Engineer: How does a small helical binder cover a largely hydrophobic surface while accommodating the charged side chains around it? The target is a RepB family plasmid replication initiator protein from Moraxella catarrhalis, possibly a single domain of it.

Target sequence: MYELIHKWKDIEKTPEMTVFEWKAYFGLANGYPQAAEFKHRVLDPAIKQINAQEGFKLTLESRKEGRNTSHFMLKIKVLKKPNKRMMRQALINALS

Starting minibinder: MSSLIQYIHALLVLAAAKTFYKNGRLKEVLKEQKKFIEKVKENNEENKDIYEEVLEKMDEILQ

Co-folded model of the target and the binder:
């Protein structure tokens, strides 16, 4: 899981990763067999939660192979650097 | 890796975990995500105290 984060340093976008790699990144070895369900139940709510905070804009892009989504990529725009208090509050709220 | 990038990744990982409310499944996911947050803490001296607090909260949930 943490090993994948090294591919993302110094990038305003994630690498384009398979649905399986995204699940591994989140520690979700099993579940959500369809990419659309994974996107709807996991990625979209997480992105919406982060975008509701001032300072970031995350946009999800996808690629299909045939009729099915096979890969996702996140674009990350930093609009305002959070201070330490804001970071603490956001991380704790994510767990609530 | 920058403190900001690590924060974004930690926030994303934690937000994704919140989508799991099934017994055993939530705790399974949180155990893996705790390992991730521990690594972020180890690599972010500037904000180590914040991630220690996050880890304490995760431990409360895992009780």
């Amino acid at each position: 899981m943490y090993e994948l984060i090294h591919k993302w340093k110094d990038i305003e976008k994630t690498p384009e990763m398979t649905v399986f790699e995204w699940k591994a990144y989140f520690g979700l070895a099993n579940g959500y067999p369809q990419a659309a369900e994974f996107k709807h139940r996991v990625l979209d709510p997480a992105i919406k939660q982060i975008n509701a905070q001032e300072g970031f804009k995350l946009t999800l892009e996808s690629r299909k192979e045939g009729r099915n989504t096979s890969h996702f990529m996140l674009k990350i725009k930093v609009l305002k650097k959070p201070n330490k208090r804001m970071m603490r509050q956001a991380l704790i709220n994510a767990l609530s | 890796m920058s403190s900001l990038i690590q924060y974004i990744h930690a926030l994303l990982v934690l937000a994704a975990a919140k989508t799991f409310y099934k017994n055993g499944r939530l705790k399974e996911v949180l155990k893996e995500q705790k390992k991730f947050i521990e690594k972020v803490k180890e690599n972010n001296e500037e904000n180590k105290d914040i991630y220690e607090e996050v880890l304490e909260k995760m431990d409360e949930i895992l009780q």

Analyst: Every structure and outcome here reflects how a prediction model sees the interface, and none is a laboratory measurement. Each variant is made from, and compared with, the best design so far, called the template.

Engineer: Take N47Y. Asn47, in a binder loop, only grazes target Lys84 and Met87. What does a ring do there?

Analyst: It is predicted to be tolerated, and the template stays. Tyr47 rests against both residues, while binder Leu12 loses target Leu74. The extra loop packing brings no evident net benefit.

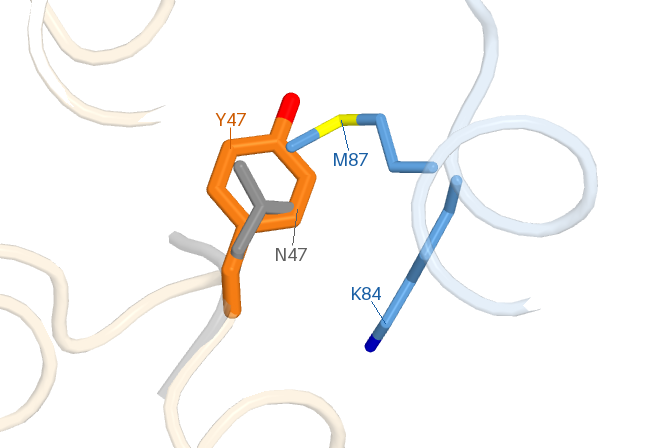
N47Y is shown with the old side chain gray, the new one orange, and target Lys84 and Met87 blue. In every panel, a dashed line is a polar contact in that particular model; the discussion ignores those that don't recur across predictions.

Engineer: What about I5Q? Ile5, in the binder's first helix, brushes target Trp8, Lys9 and Ile11.

Analyst: This variant ranks better and becomes the template. Gln5 settles against target Ile11, and binder Leu11 and Val13 pick up target Phe56 and Met1, respectively. A polar side chain may suit a spot where isoleucine finds little to bury itself against.

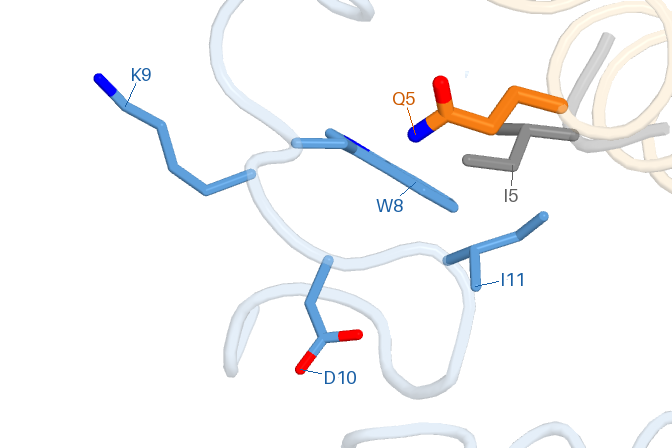
I5Q appears beside target Trp8, Lys9, Asp10 and Ile11.

Engineer: In the binder's third helix, Met58 lies against target Leu95. How does M58Y fare?

Analyst: It underperforms in silico and is dropped. Tyr58 still meets Leu95, but hydrogen bonds vanish between binder Asn23 and target Tyr32, and between binder Gln33 and the target's Phe26 backbone. The rigid ring may shift how the binder sits.

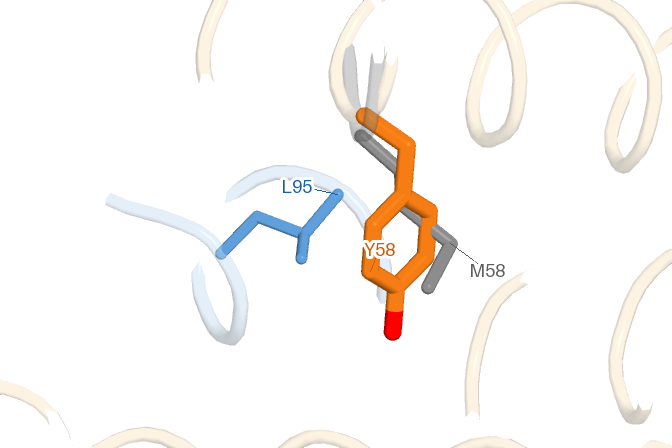
M58Y is drawn with target Leu95.

Engineer: Y7F removes the hydroxyl from binder Tyr7, which nestles among target Phe56, Pro82, Met87, Ala90 and Leu91. Does that matter?

Analyst: The ranking is about level, so Tyr7 stays. Phenylalanine keeps the same partners, suggesting that the ring does most of the work in this hydrophobic patch.

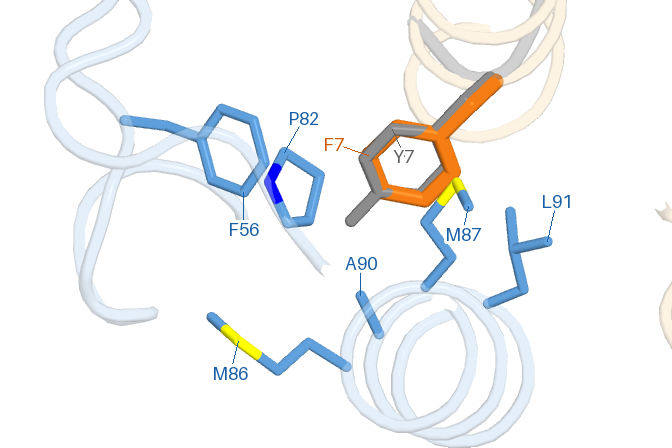
Y7F is shown among target Phe56, Pro82, Met87, Ala90 and Leu91.

Engineer: And H9M? His9, on the binder's first helix, contacts target Ile5, Trp8 and Tyr25, and hydrogen-bonds to that tyrosine.

Analyst: By the model, this variant is more likely to bind, and it becomes the template. Met9 lies against target Trp22 and Tyr25, and the binder's N-terminal contacts rearrange, with its Ser2 hydrogen-bonding to target Glu12. A flexible, nonpolar chain plausibly fits these aromatic rings well enough to outweigh the lost bond.

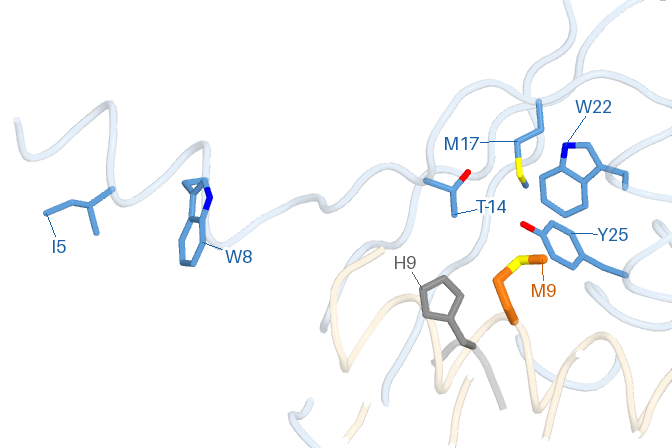
H9M appears with target Ile5, Trp8, Trp22 and Tyr25.

Engineer: Next door, binder Ile8 touches target Phe56, Leu58 and Ile76. What happens with I8V?

Analyst: It ranks about the same and is not kept. Valine reaches the same residues, so this patch seems to accept a slightly smaller branched side chain.

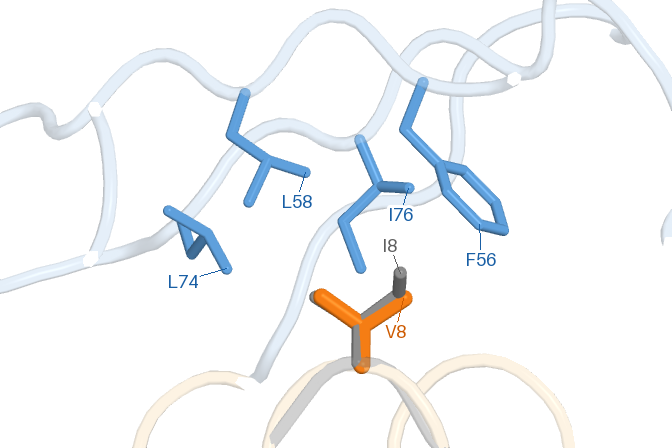
I8V is drawn near target Phe56, Leu58, Leu74 and Ile76.

Engineer: Binder Thr19, farther along that helix, has no consistent target partner in this template. What does T19I do?

Analyst: The change is predicted to be neutral, so threonine remains. Ile19 only skims target Arg41, Val42 and Pro45, probably burying too little surface to matter.

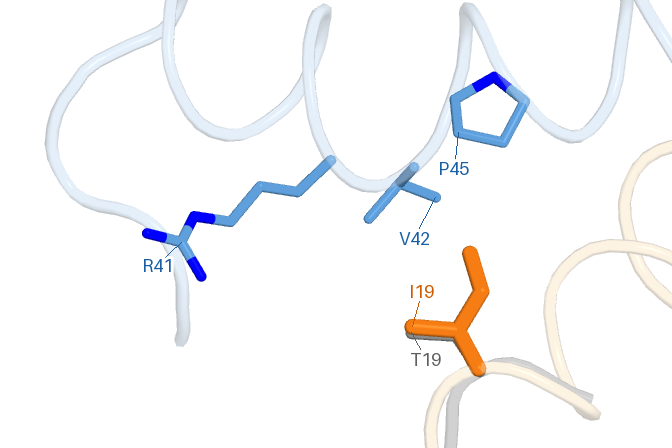
T19I is shown facing target Arg41, Val42 and Pro45.

Engineer: Consider L14Y. Leu14, midway along the binder's first helix, sits against target Ala94 and Leu95.

Analyst: That is predicted to be severely damaging, and leucine stays. Tyr14 keeps both partners and adds target Leu91, while binder Lys18 loses Ala94. Those contacts don't explain so large a drop, though a bulky ring with a polar tip may fit poorly against this nonpolar target helix.

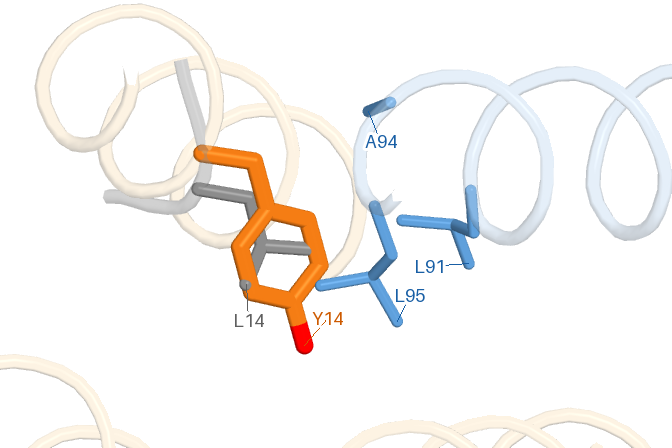
L14Y appears alongside target Leu91, Ala94 and Leu95.

Engineer: M1R/L4I/I61M alters both ends of the binder. Its Met1 touches target Pro15, its Leu4 target Glu12 and Phe56, and its Ile61 target Leu95. What is the result?

Analyst: The combination ranks worse and is set aside. On the target, Arg1 hardly reaches Ile5, Ile4 meets Ile11, Phe56 and Lys81, and Met61 retains Leu95. Binder Ser2 and Gln5 lose their hydrogen bonds to target Glu12 and the Lys13 backbone, although Gln5 finds the target's Trp8 backbone. That rearrangement may be the cost, but no single change can be blamed.

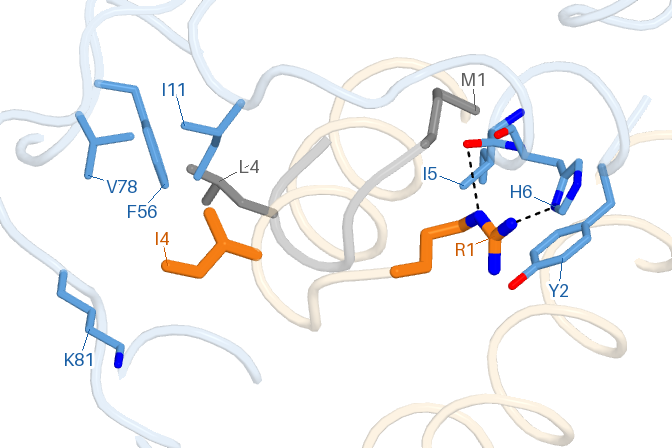
M1R/L4I is drawn with target Ile5, Ile11, Phe56 and Lys81.

Engineer: Y21K/E32G/K57R alters every binder helix. Tyr21 hydrogen-bonds to the backbone of target Leu95, Glu32 touches target Gly27, and Lys57 leans on Leu95. How does it compare?

Analyst: It outperforms the template in silico and replaces it. Lys21 and Gly32 make only glancing contact, while Arg57 lies against target Ile92, near the like-charged target Arg88. Binder Lys18, Phe20 and Val29 gain target Gln49, Val42 and Gly27, respectively. That added packing may outweigh any repulsion, but the credit belongs to the changes as a set.

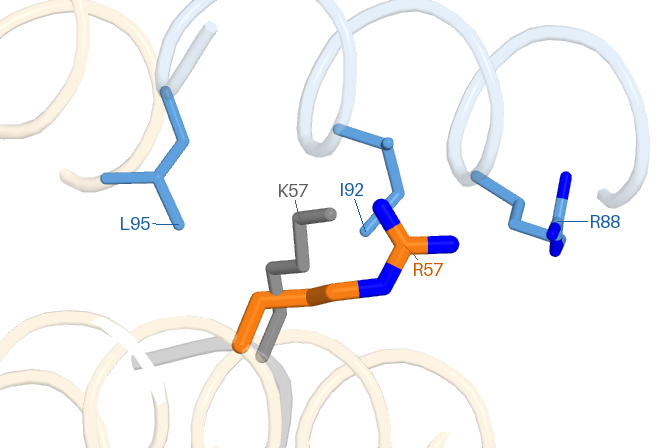
K57R is shown with target Arg88, Ile92 and Leu95.

Engineer: Phe36, in the binder's second helix, rests on target Tyr25. What about F36T?

Analyst: It is predicted to be tolerated, with no change of template. Thr36 still touches Tyr25 and hydrogen-bonds to its backbone, perhaps compensating for the missing ring.

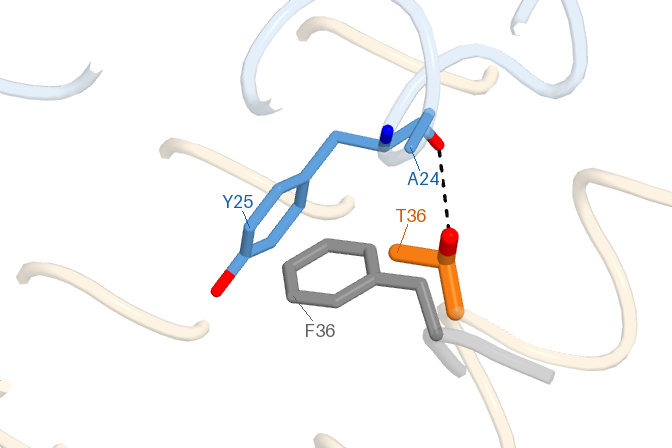
F36T appears next to target Ala24 and Tyr25.

Engineer: How does L11K/N23Q/I37T do? Binder Leu11 contacts target Ile50, Ala90 and Leu91, binder Asn23 grazes target Tyr32, and binder Ile37 has no lasting target contact.

Analyst: It ranks level with the template, which stays. Lys11 keeps Ile50 and hydrogen-bonds to target Gln53. Neither Gln23 nor Thr37 holds a target contact, so they may matter little.

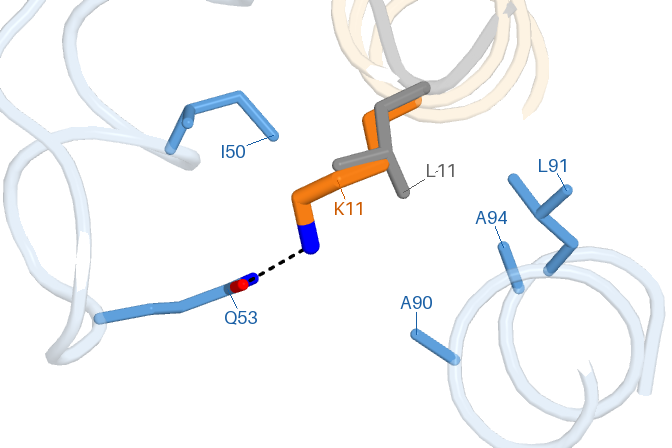
L11K is drawn among target Ile50, Gln53, Ala90 and Leu91.

Engineer: And L11K alone, replacing that same leucine against target Ile50, Ala90 and Leu91?

Analyst: Again the ranking hardly moves, and leucine is retained. Lys11 touches target Ile50 and Leu91 and bonds to Gln53. Its hydrocarbon stem probably stands in for leucine while its amine reaches a polar partner.

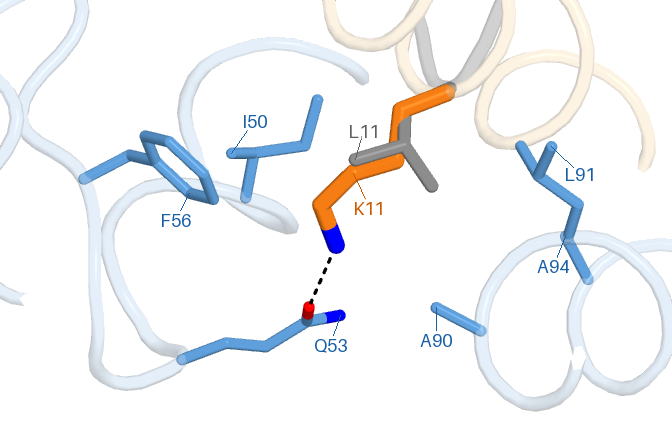
L11K alone is shown with target Ile50, Gln53, Phe56 and Leu91.

Engineer: Glu53, on the binder's third helix, lies against target Arg88 and Ile92 and forms a salt bridge with the arginine. What does E53D do?

Analyst: The variant is about as likely to bind, by the model, and is not adopted. Asp53 gives up the packing but keeps the salt bridge, hinting that side-chain length is secondary here.

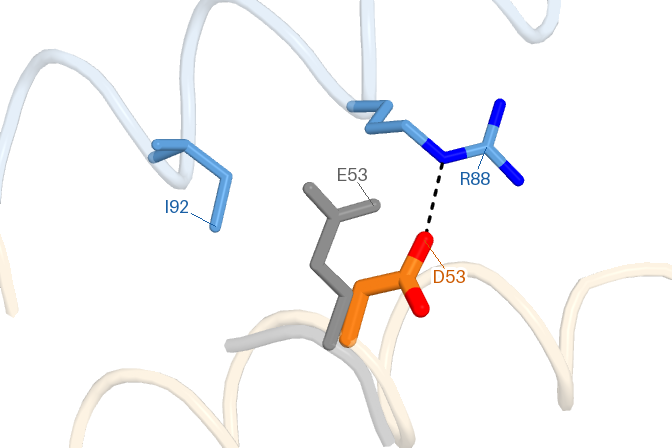
E53D appears beside target Arg88 and Ile92.

Engineer: What of L4M, where binder Leu4 meets target Glu12 and Phe56?

Analyst: It performs comparably in silico, so Leu4 stays. Methionine holds the same partners, as might be expected of a similarly sized nonpolar chain.

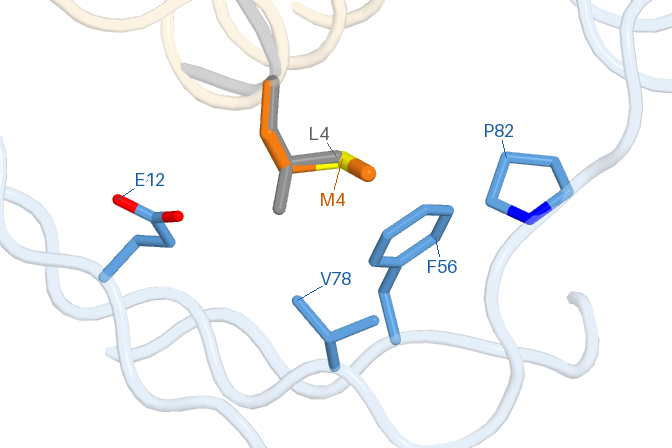
L4M is drawn near target Glu12, Phe56, Val78 and Pro82.

Engineer: In the current template, binder Thr19 lightly touches target Arg41 and Pro45. How does T19I fare in this setting?

Analyst: It again ranks about the same and is left out. Ile19 now sits against Pro45, but other contacts slip, including binder Lys18 with target Gln49, so gains and losses may cancel.

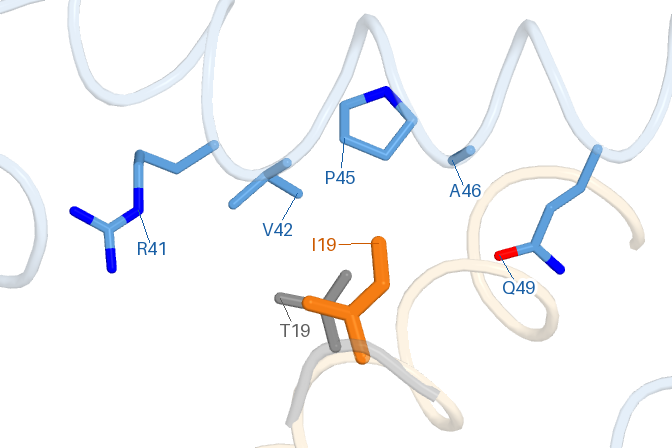
T19I is shown with target Arg41, Val42, Pro45, Ala46 and Gln49.

Engineer: And Y7F/T19I/R25K? Binder Tyr7 contacts target Phe56, Met87 and Leu91. Binder Thr19 skims target Arg41 and Pro45, and Arg25, in the binder's second helix, brushes target Leu28, Gly31 and Tyr32.

Analyst: Together they are predicted to be tolerated, leaving the template in place. Phe7 adds target Pro82 and Ala90, Ile19 meets target Val42 and Pro45, and Lys25 has no stable partner. Losses elsewhere, such as binder Ala15 with target Ala46, may offset the new packing.

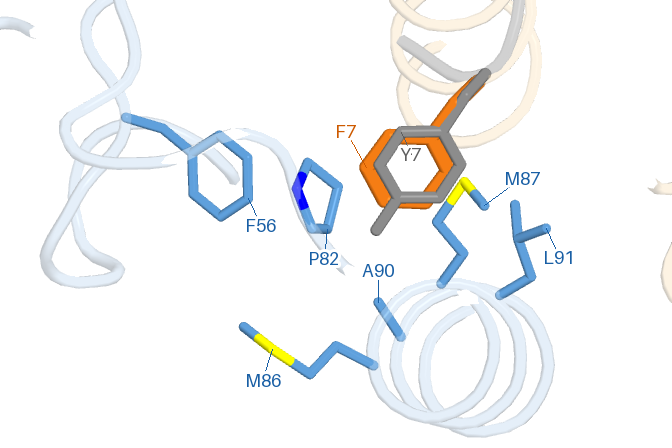
Y7F appears amid target Phe56, Pro82, Met87, Ala90 and Leu91.

Engineer: Which design comes out best overall?

Analyst: The one carrying I5Q/H9M/Y21K/E32G/K57R. It ranks far better than the start, and the model is confident in its interface.

Final sequence: MSSLQQYIMALLVLAAAKTFKKNGRLKEVLKGQKKFIEKVKENNEENKDIYEEVLERMDEILQ

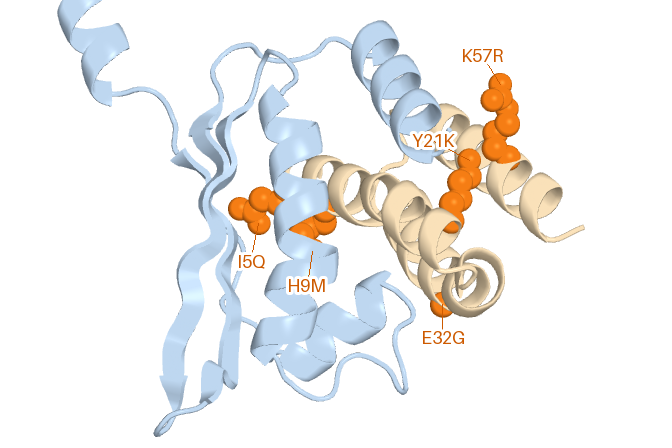
The whole final complex shows the target in pale blue and the binder in pale orange, with side chains that differ from the start as orange spheres.

Engineer: So what does this target want from a binder?

Analyst: The predictions favor a first helix with a broad nonpolar face. That means an aromatic ring at binder position 7 against target Phe56, Met87 and Leu91, aliphatic chains at 4, 8, 12 and 14, and methionine at 9 against target Trp22 and Tyr25. Position 11 accepts leucine or lysine. At 5 they prefer glutamine to isoleucine, and in the final design it hydrogen-bonds to target Glu12 and the Lys13 backbone.

The other helices extend the modelled interface. Binder Gln33 bonds to the target's Phe26 backbone, acidic residues at binder 49 and 53 pair with target Lys84 and Arg88, and binder Val54, Met58 and Ile61 cover target Leu91 and Leu95. Several of these roles rest on the structures alone, since positions 12, 33, 49 and 54 are never varied.

The predictions favor keeping Y21K/E32G/K57R together, and show no clear reward for extra hydrophobic contact at binder 19 or 47. They disfavor the M1R/L4I/I61M combination and tyrosine against target Leu95 from binder position 58 or, above all, 14.